# Reading a minibinder interface, one mutant at a time

A tyrosine stands out on the surface of our target, a DUF3263 domain-containing protein from Streptomyces. It is the lone aromatic residue in a largely helical site made of leucines, isoleucines and some polar and acidic side chains. Facing it is a 94-residue minibinder.

Target sequence: MTLPDPEAGSPPPPAGEPAAVPCEPSVLQTIGIRYVLAVAARNLAPSARDRVIREDLGISPTAYFQLLNALLDSVDSLKVDPVTVYRLRRIRDSRREAREGDTP

Starting binder: MNKAKRLAAAIAVAYLIFQAYVKRNGNAKSLKKLLRKFIKFMSKIIKENEDSEDLKQVFDEFEKVLKDAEEIEEFQKAVEKYLEKLAELAEKEQ

In silico complex, binder last:
């Protein structure tokens, strides 16, 4: 099963900044944000992670990571789980440094 | 993880993708086109779980409200309300 990619023939990636700070995320936003962050926080190997994304969410890993990146920069995710957001931001940044370390 | 929790997670994630798009796109024409794509995706997920007549009824009402909505704020409120109902009902179907 494939989720329609919002980028396919559509506007650029949804990595925009929020225009205003919302008061509180809804129950649905909270469920979704927690699940997306939890999958990323497990630090699974790429093949296992991609399998979980496809089997549990029914979307492509590409769509998942576009969403994850947008959530890491969103205020809504900080309101839901700031500790995990800050940790995942550090992992995102250090991934470029670790990538340089992969070439010994 | 049971079918109801997986459905609720998939609905919640689809909603987050929709919200990200709404925050980038403030005009009703782009929003309607995006909503049509998400309605088709949601219909496919709900069809795979057809045992839930409650989800189907809520989804059918959701399509009608979206078709008749004229203002962006009405679209956003309607979408949030009905997707929350869909997610809650999907969790109850465990």
């Amino acid at each position: 099963m494939t989720l329609p990619d919002p980028e396919a023939g559509s506007p650029p990636p949804p990595a925009g900044e929020p225009a205003a700070v919302p008061c509180e995320p809804s129950v649905l936003q909270t469920i979704g944000i927690r699940y997306v962050l939890a999958v990323a926080a497990r630090n699974l190997a790429p093949s296992a992670r991609d399998r979980v994304i496809r089997e549990d969410l029914g979307i492509s890993p590409t769509a998942y990571f576009q969403l994850l990146n947008a959530l890491l920069d969103s205020v809504d995710s900080l309101k839901v789980d700031p500790v995990t957001v800050y940790r995942l931001r550090r992992i995102r940044d250090s991934r470029r440094e670790a990538r340089e370390g992969d070439t010994p | 993880m049971n079918k109801a929790k997986r459905l609720a997670a998939a609905i919640a994630v689809a909603y987050l993708i929709f919200q990200a798009y709404v925050k980038r796109n403030g005009n009703a024409k782009s929003l309607k086109k995006l909503l049509r794509k998400f309605i088709k995706f949601m219909s496919k997920i709900i069809k795979e779980n057809e045992d839930s007549e409650d989800l189907k009824q809520v989804f059918d009402e959701f399509e009608k409200v979206l078709k008749d909505a004229e203002e962006i704020e009405e679209f956003q409120k309607a979408v949030e309300k009905y997707l929350e109902k869909l997610a809650e009902l999907a969790e109850k179907e465990q």

That tyrosine is the target's Tyr35, and the binder's first helix lies against it, reaching Leu28, Leu57 and Leu67 too. All structures and binding effects here are model predictions, not experimental findings. Every mutation is in the binder, and each mutant is compared with its parent, the best design so far.

## 1. R6N, V13D and L83F

Binder Arg6, Val13 and Leu83 rest against target Asp56, Leu57 and Leu28, respectively. What verdict would you give R6N, V13D and L83F together?

Unfavourable: predicted binding goes down, and the mutant has no reliable placement. Putting a charged aspartate against a leucine is a plausible cause, though the other mutations may contribute.

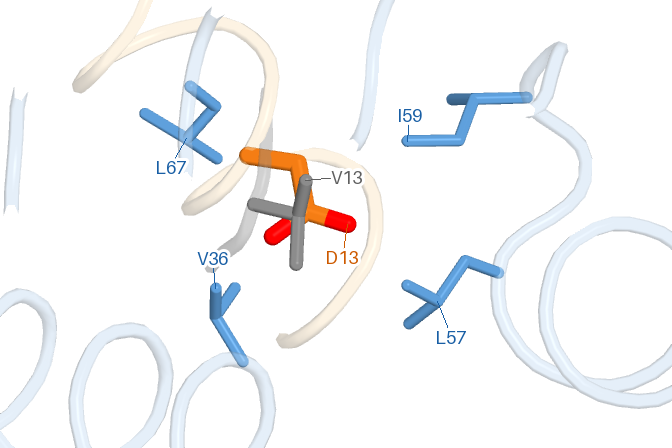
V13D overlaid on the parent's pose near target Leu57 and Ile59, with the old side chain gray, the new one orange and target residues blue. Throughout, dashed lines are the polar contacts of just the one model drawn; only those that persist from model to model count as bonds in the text.

## 2. A9F and N25D

Binder Ala9 sits against target Tyr35, while Asn25 has no lasting contact. Do A9F and N25D push affinity up or down?

Down, in the prediction, with no convincing pose. A phenyl ring may be too large for the alanine's space, but N25D cannot be ruled out.

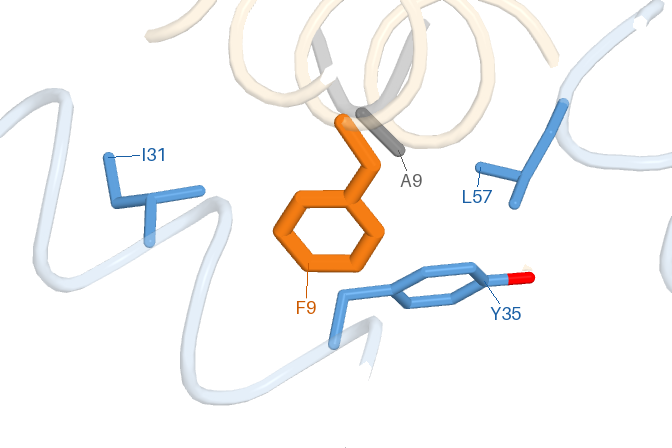
A9F with target Ile31, Tyr35 and Leu57.

## 3. A10G

Binder Ala10 touches target Leu57. If A10G were the only difference, would binding stay the same?

No, it is predicted to decrease, and the pose becomes uncertain. Glycine removes a nonpolar methyl group and makes a helix more flexible, and either could matter.

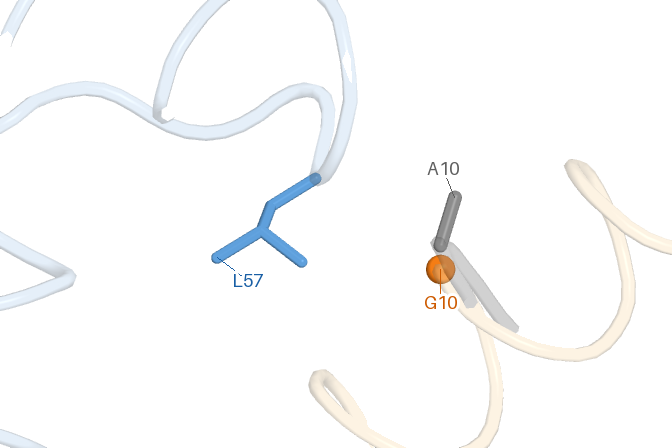
A10G beside target Leu57.

## 4. L16R and E48R

Binder Leu16 nestles among target Gln29, Gly32, Ile33 and Leu67, whereas Glu48 has no regular partner. Do L16R and E48R give better affinity than the parent has?

No, predicted affinity is poorer, and no dependable pose emerges. The likelier culprit is L16R, which brings a charge into a mostly nonpolar hollow.

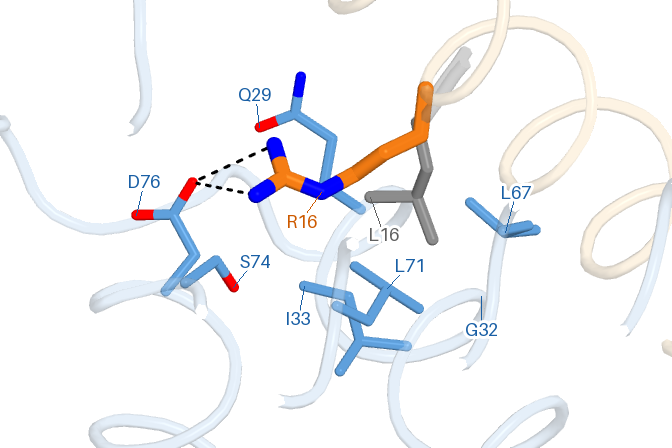
L16R with target Gln29, Gly32, Ile33 and Leu67.

## 5. R24Y

Binder Arg24 makes no consistent contact with the target. Suppose you are thinking of ordering R24Y: does it bind better or worse?

Worse, the model says, and it cannot place the mutant with confidence. The contacts do not explain why.

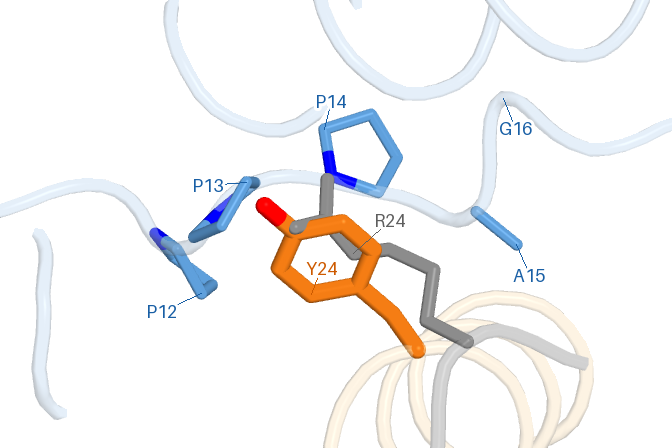
R24Y with the target stretch from Pro12 to Gly16.

## 6. Y21F and K23Y

Binder Tyr21 has no stable target contact, but Lys23 forms a salt bridge with target Asp76. How would you judge Y21F with K23Y?

Unfavourably: computed binding falls, leaving no trustworthy pose. Tyrosine cannot supply lysine's positive charge, which may account for some of the loss.

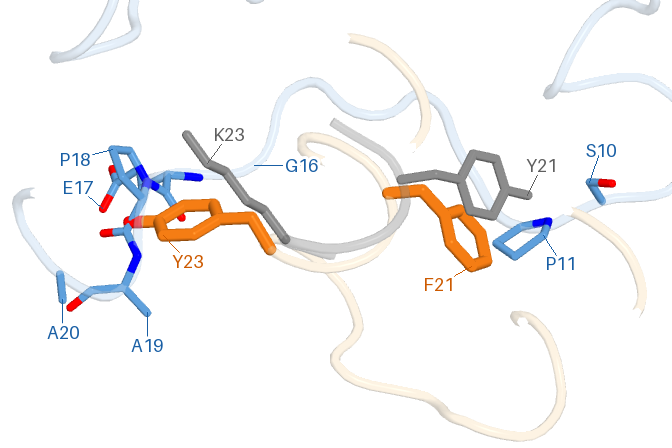
K23Y and Y21F overlaid on the parent's pose, near target Gly16, Glu17 and Pro18.

## 7. I11A, Y15E and I45V

Binder Ile11 grazes target Leu28, Tyr15 lies against Leu28 and Gln29, and Ile45 has no regular contact. Which way do I11A, Y15E and I45V move affinity?

Downward, by prediction, again without a settled pose. Replacing the aromatic cover over Leu28 with a charge looks costly, although trimming two isoleucines could also loosen the binder's fold.

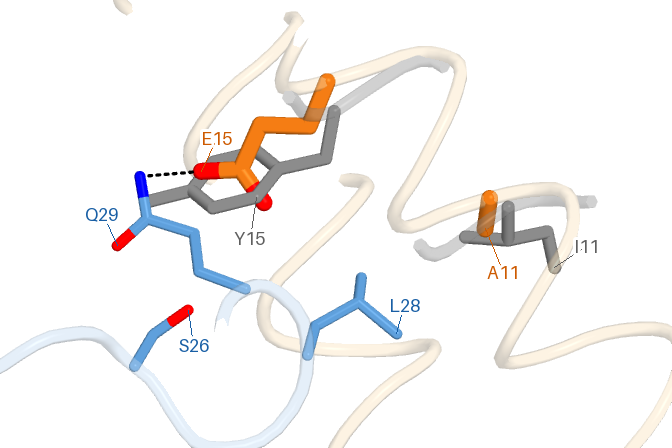
Y15E and I11A with target Ser26, Leu28 and Gln29.

## 8. A12G and Q19E

Binder Ala12 presses on target Leu28 and Ile31, and Gln19 on target Gln29. With only A12G and Q19E changed, would binding hold steady?

No, it is expected to increase, so this mutant becomes the parent. The pose shifts, Glu19 hydrogen-bonds to Gln29, and Gly12 lightly brushes Leu28, Ile31 and Gly32. Glutamate is a good acceptor for an amide, and glycine may let the helices settle differently, but their contributions cannot be separated.

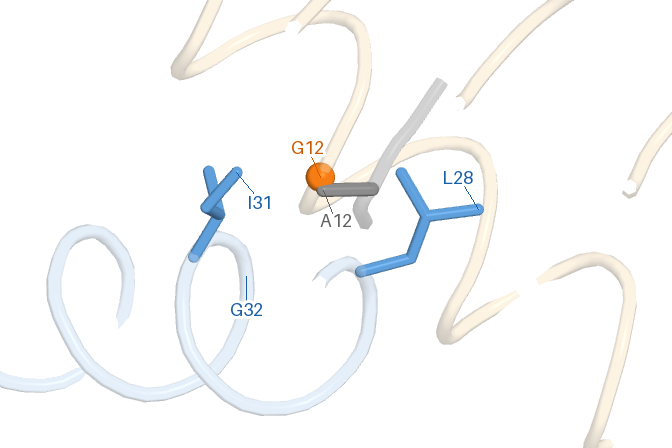
A12G with target Leu28, Ile31 and Gly32.

## 9. I17V, A20L and A87L

In this parent, binder Ile17 contacts target Ile59, Ala20 has no steady partner, and Ala87 just reaches target Ile31. Do I17V, A20L and A87L improve affinity?

Yes, predicted affinity is far better, and all three carry forward. The new contacts are light: Val17 with target Leu67, Leu20 with Leu67 and Ala70, and Leu87 with Val27, Leu28 and Ile31. Broader nonpolar coverage may explain the gain, which comes despite binder Arg6 losing a salt bridge to target Asp56.

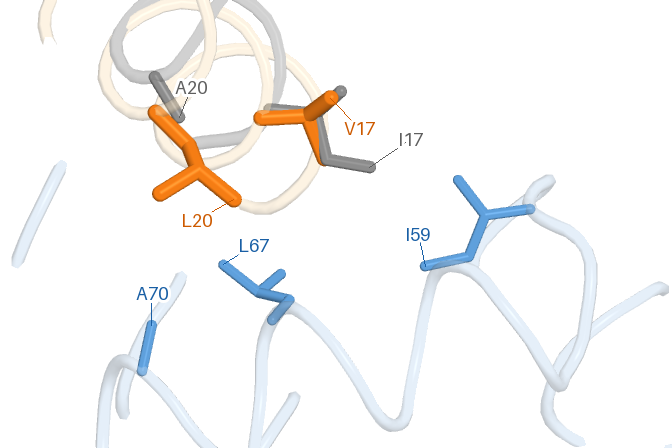
I17V and A20L with target Ile59, Leu67 and Ala70.

## 10. F41Y

Phe41, on the binder's second helix, lies against target Glu55, Leu57 and Gly58. Would an order of F41Y get you a better binder or a worse one?

A worse one, as modelled. Tyr41 hydrogen-bonds to the Glu55 backbone and keeps Gly58, but no longer packs against Leu57. In this parent, the new bond apparently does not repay the lost packing.

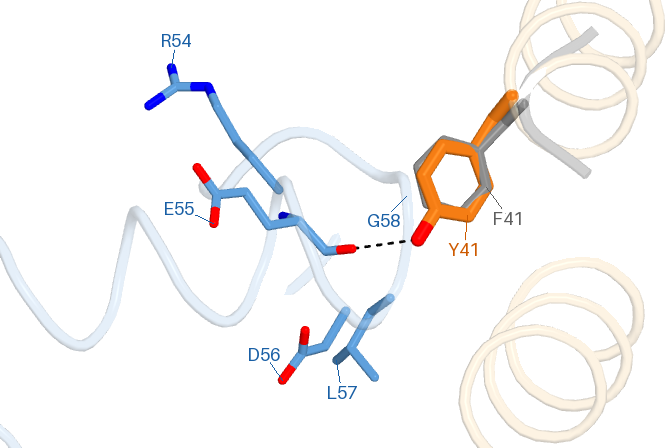
F41Y with the target segment from Arg54 to Gly58.

## 11. M1L and F41Q

Binder Met1 touches target Tyr35 and Asp56, and Phe41 still covers Glu55, Leu57 and Gly58. What is your verdict on M1L with F41Q?

Very unfavourable: predicted binding drops sharply. Leu1 keeps the methionine's partners, while Gln41 retains only Gly58, which points to the missing ring as the main cost.

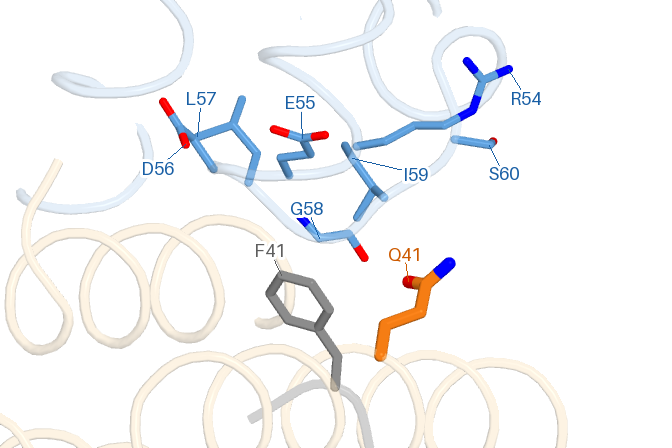
F41Q with the target segment from Arg54 to Ser60.

## 12. E93L

Glu93, near the binder's C-terminus, has no persistent target contact. Does E93L send affinity up or down?

Up, according to the model, and the mutation is kept. Leu93 makes no lasting contact either, so the interface offers no explanation.

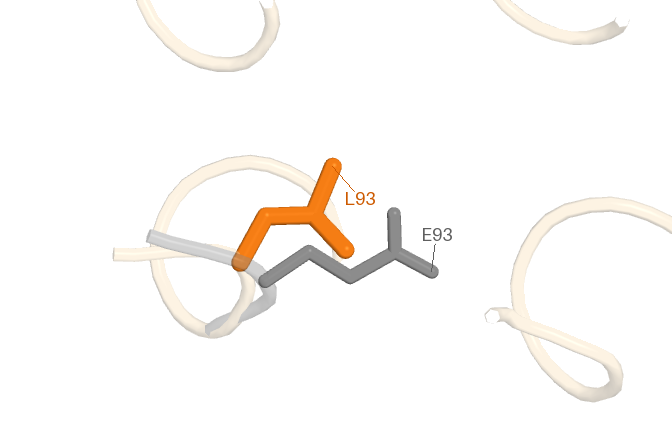
E93L, with no target residue close enough to draw.

## 13. L34M and M42F

Neither Leu34 nor Met42, both on the binder's second helix, consistently touches the target. Would L34M and M42F leave binding unchanged?

No, computed binding decreases. The replacements also lack steady target contacts, so altered packing within the binder is only a guess at the cause.

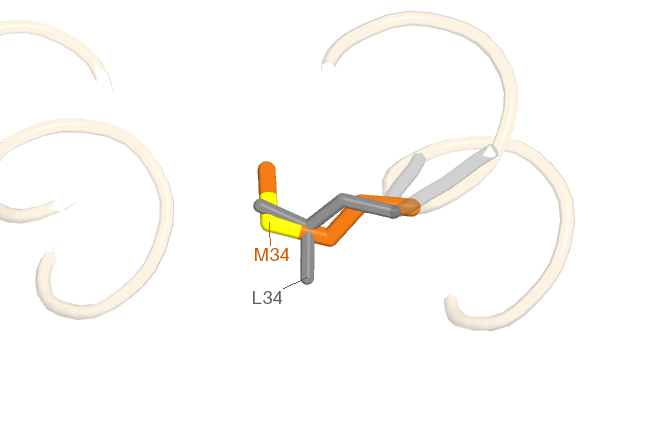
L34M, with no target residue near enough to show.

## 14. A9W and V13L

Binder Ala9 meets target Tyr35, and Val13 sits against target Leu57 and Ile59. Does the A9W and V13L mutant have better affinity than its parent?

No, its predicted affinity is much poorer. Trp9 adds target Ile31 and binder Leu87 gains Leu28, but Leu13 and Val17 both lose Ile59, and Leu16 loses Gln29. The extra bulk probably props the helix away from the target, consistent with the earlier mutant containing A9F.

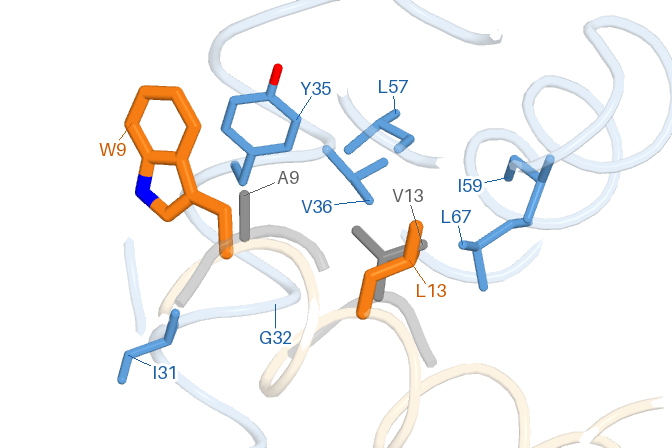
V13L and A9W with target Ile31, Tyr35, Leu57 and Ile59.

## 15. I11T, F41Y and F75I

Binder Ile11 skims target Leu28, Phe41 spans target Glu55 to Gly58, and Phe75 has no regular contact. If you order I11T, F41Y and F75I together, should you expect better or worse?

Better: modelled binding improves, making this the parent. Tyr41 hydrogen-bonds to the Glu55 backbone and packs against Glu55 and Gly58, while Thr11 and Ile75 change little at the interface. Elsewhere, binder Arg6 bonds to the Glu55 backbone, Leu20 gains target Gln66 and Leu87 gains Leu28, though Phe38 loses Ile59.

F41Y alone was predicted to hurt an earlier parent, so its value seems to depend on context. Its companions may let the binder reseat itself.

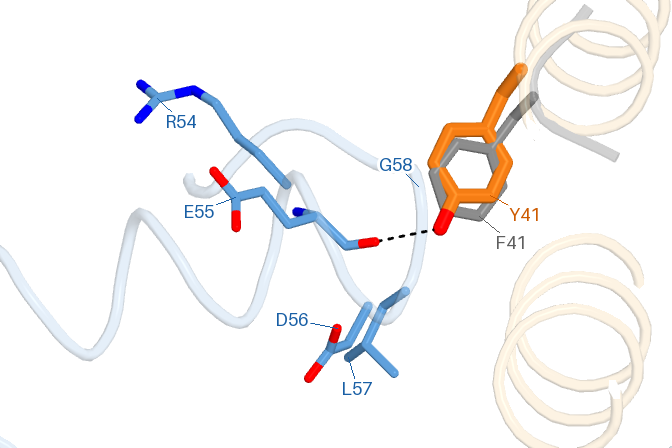
F41Y with target Glu55, Asp56, Leu57 and Gly58.

## 16. A10R, L20I and E84M

Binder Ala10 lightly touches target Asp56 and Leu57, Leu20 rests on Gln66 and Leu67, and Glu84 grazes Leu28. How do you rate A10R, L20I and E84M?

Unfavourably: predicted binding declines. Arg10 bonds to the target's Glu55 backbone and packs against Leu57 and Gly58, Met84 covers Val27 and Leu28, and Arg6 meets Asp56. However, Ile20 loses Gln66, Val17 loses Ile59, and Tyr41 loses its hydrogen bond. The new contacts may simply displace better ones.

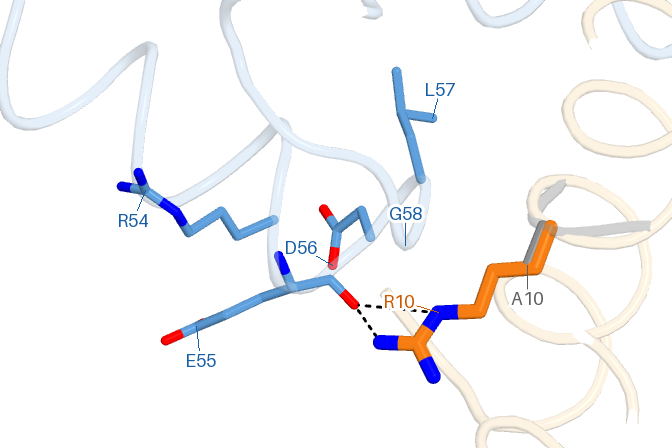
A10R with the target segment from Arg54 to Gly58.

## 17. R6D

Binder Arg6 hydrogen-bonds to the backbone of target Glu55. Does R6D raise or lower affinity?

It lowers predicted affinity greatly. Asp6 puts a negative charge near target Asp56, and binder Met1 loses its hold on Tyr35 and Asp56. Repulsion, together with the lost hydrogen bond, is the likely reason.

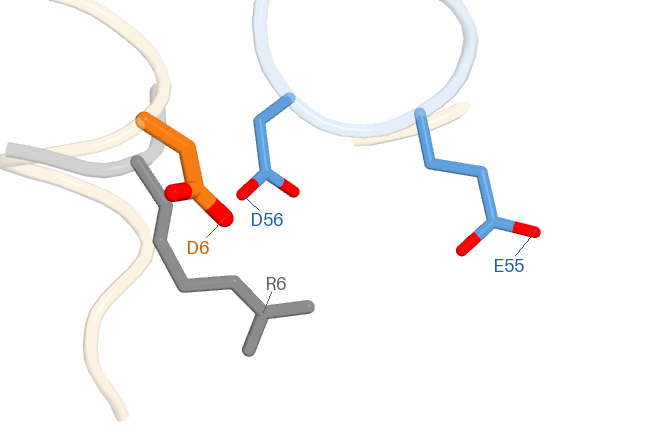
R6D with target Glu55 and Asp56.

## The design and its interface

The best design overall is mutant 15, carrying I11T, A12G, I17V, Q19E, A20L, F41Y, F75I, A87L and E93L. It has a confidently modelled interface and is predicted to bind far better than the start.

Final binder: MNKAKRLAAATGVAYLVFELYVKRNGNAKSLKKLLRKFIKYMSKIIKENEDSEDLKQVFDEFEKVLKDAEEIEEIQKAVEKYLEKLLELAEKLQ

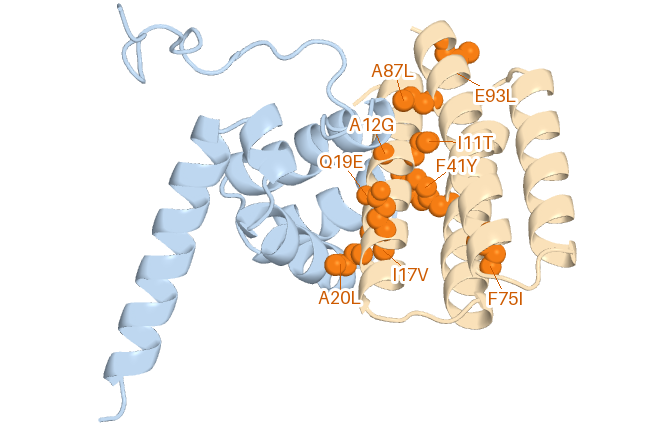
The final complex, with the target pale blue, the binder pale orange and side chains that differ from the start as orange spheres.

The predictions favor a closely fitting, mostly nonpolar first helix. They prefer small residues at binder positions 9, 10 and 12, with Ala9 and Met1 against target Tyr35, and valines at 13 and 17 against Ile59. Binder Leu16 and Leu20 cover target Leu67, while Tyr15, Leu83 and Leu87 surround Leu28. Many of these preferences rest on mutations made together.

Polar contacts complete the favored pattern: binder Glu19 pairs with target Gln29, and Arg6 reaches the Glu55 backbone. Position 41 appears to need an aromatic ring, with tyrosine favored only alongside other changes.

The predictions argue against bulk at binder positions 9 and 13, glycine at 10, charges at 13, 15 and 16, and, most clearly, an aspartate at 6 facing the target's acidic Glu55 and Asp56.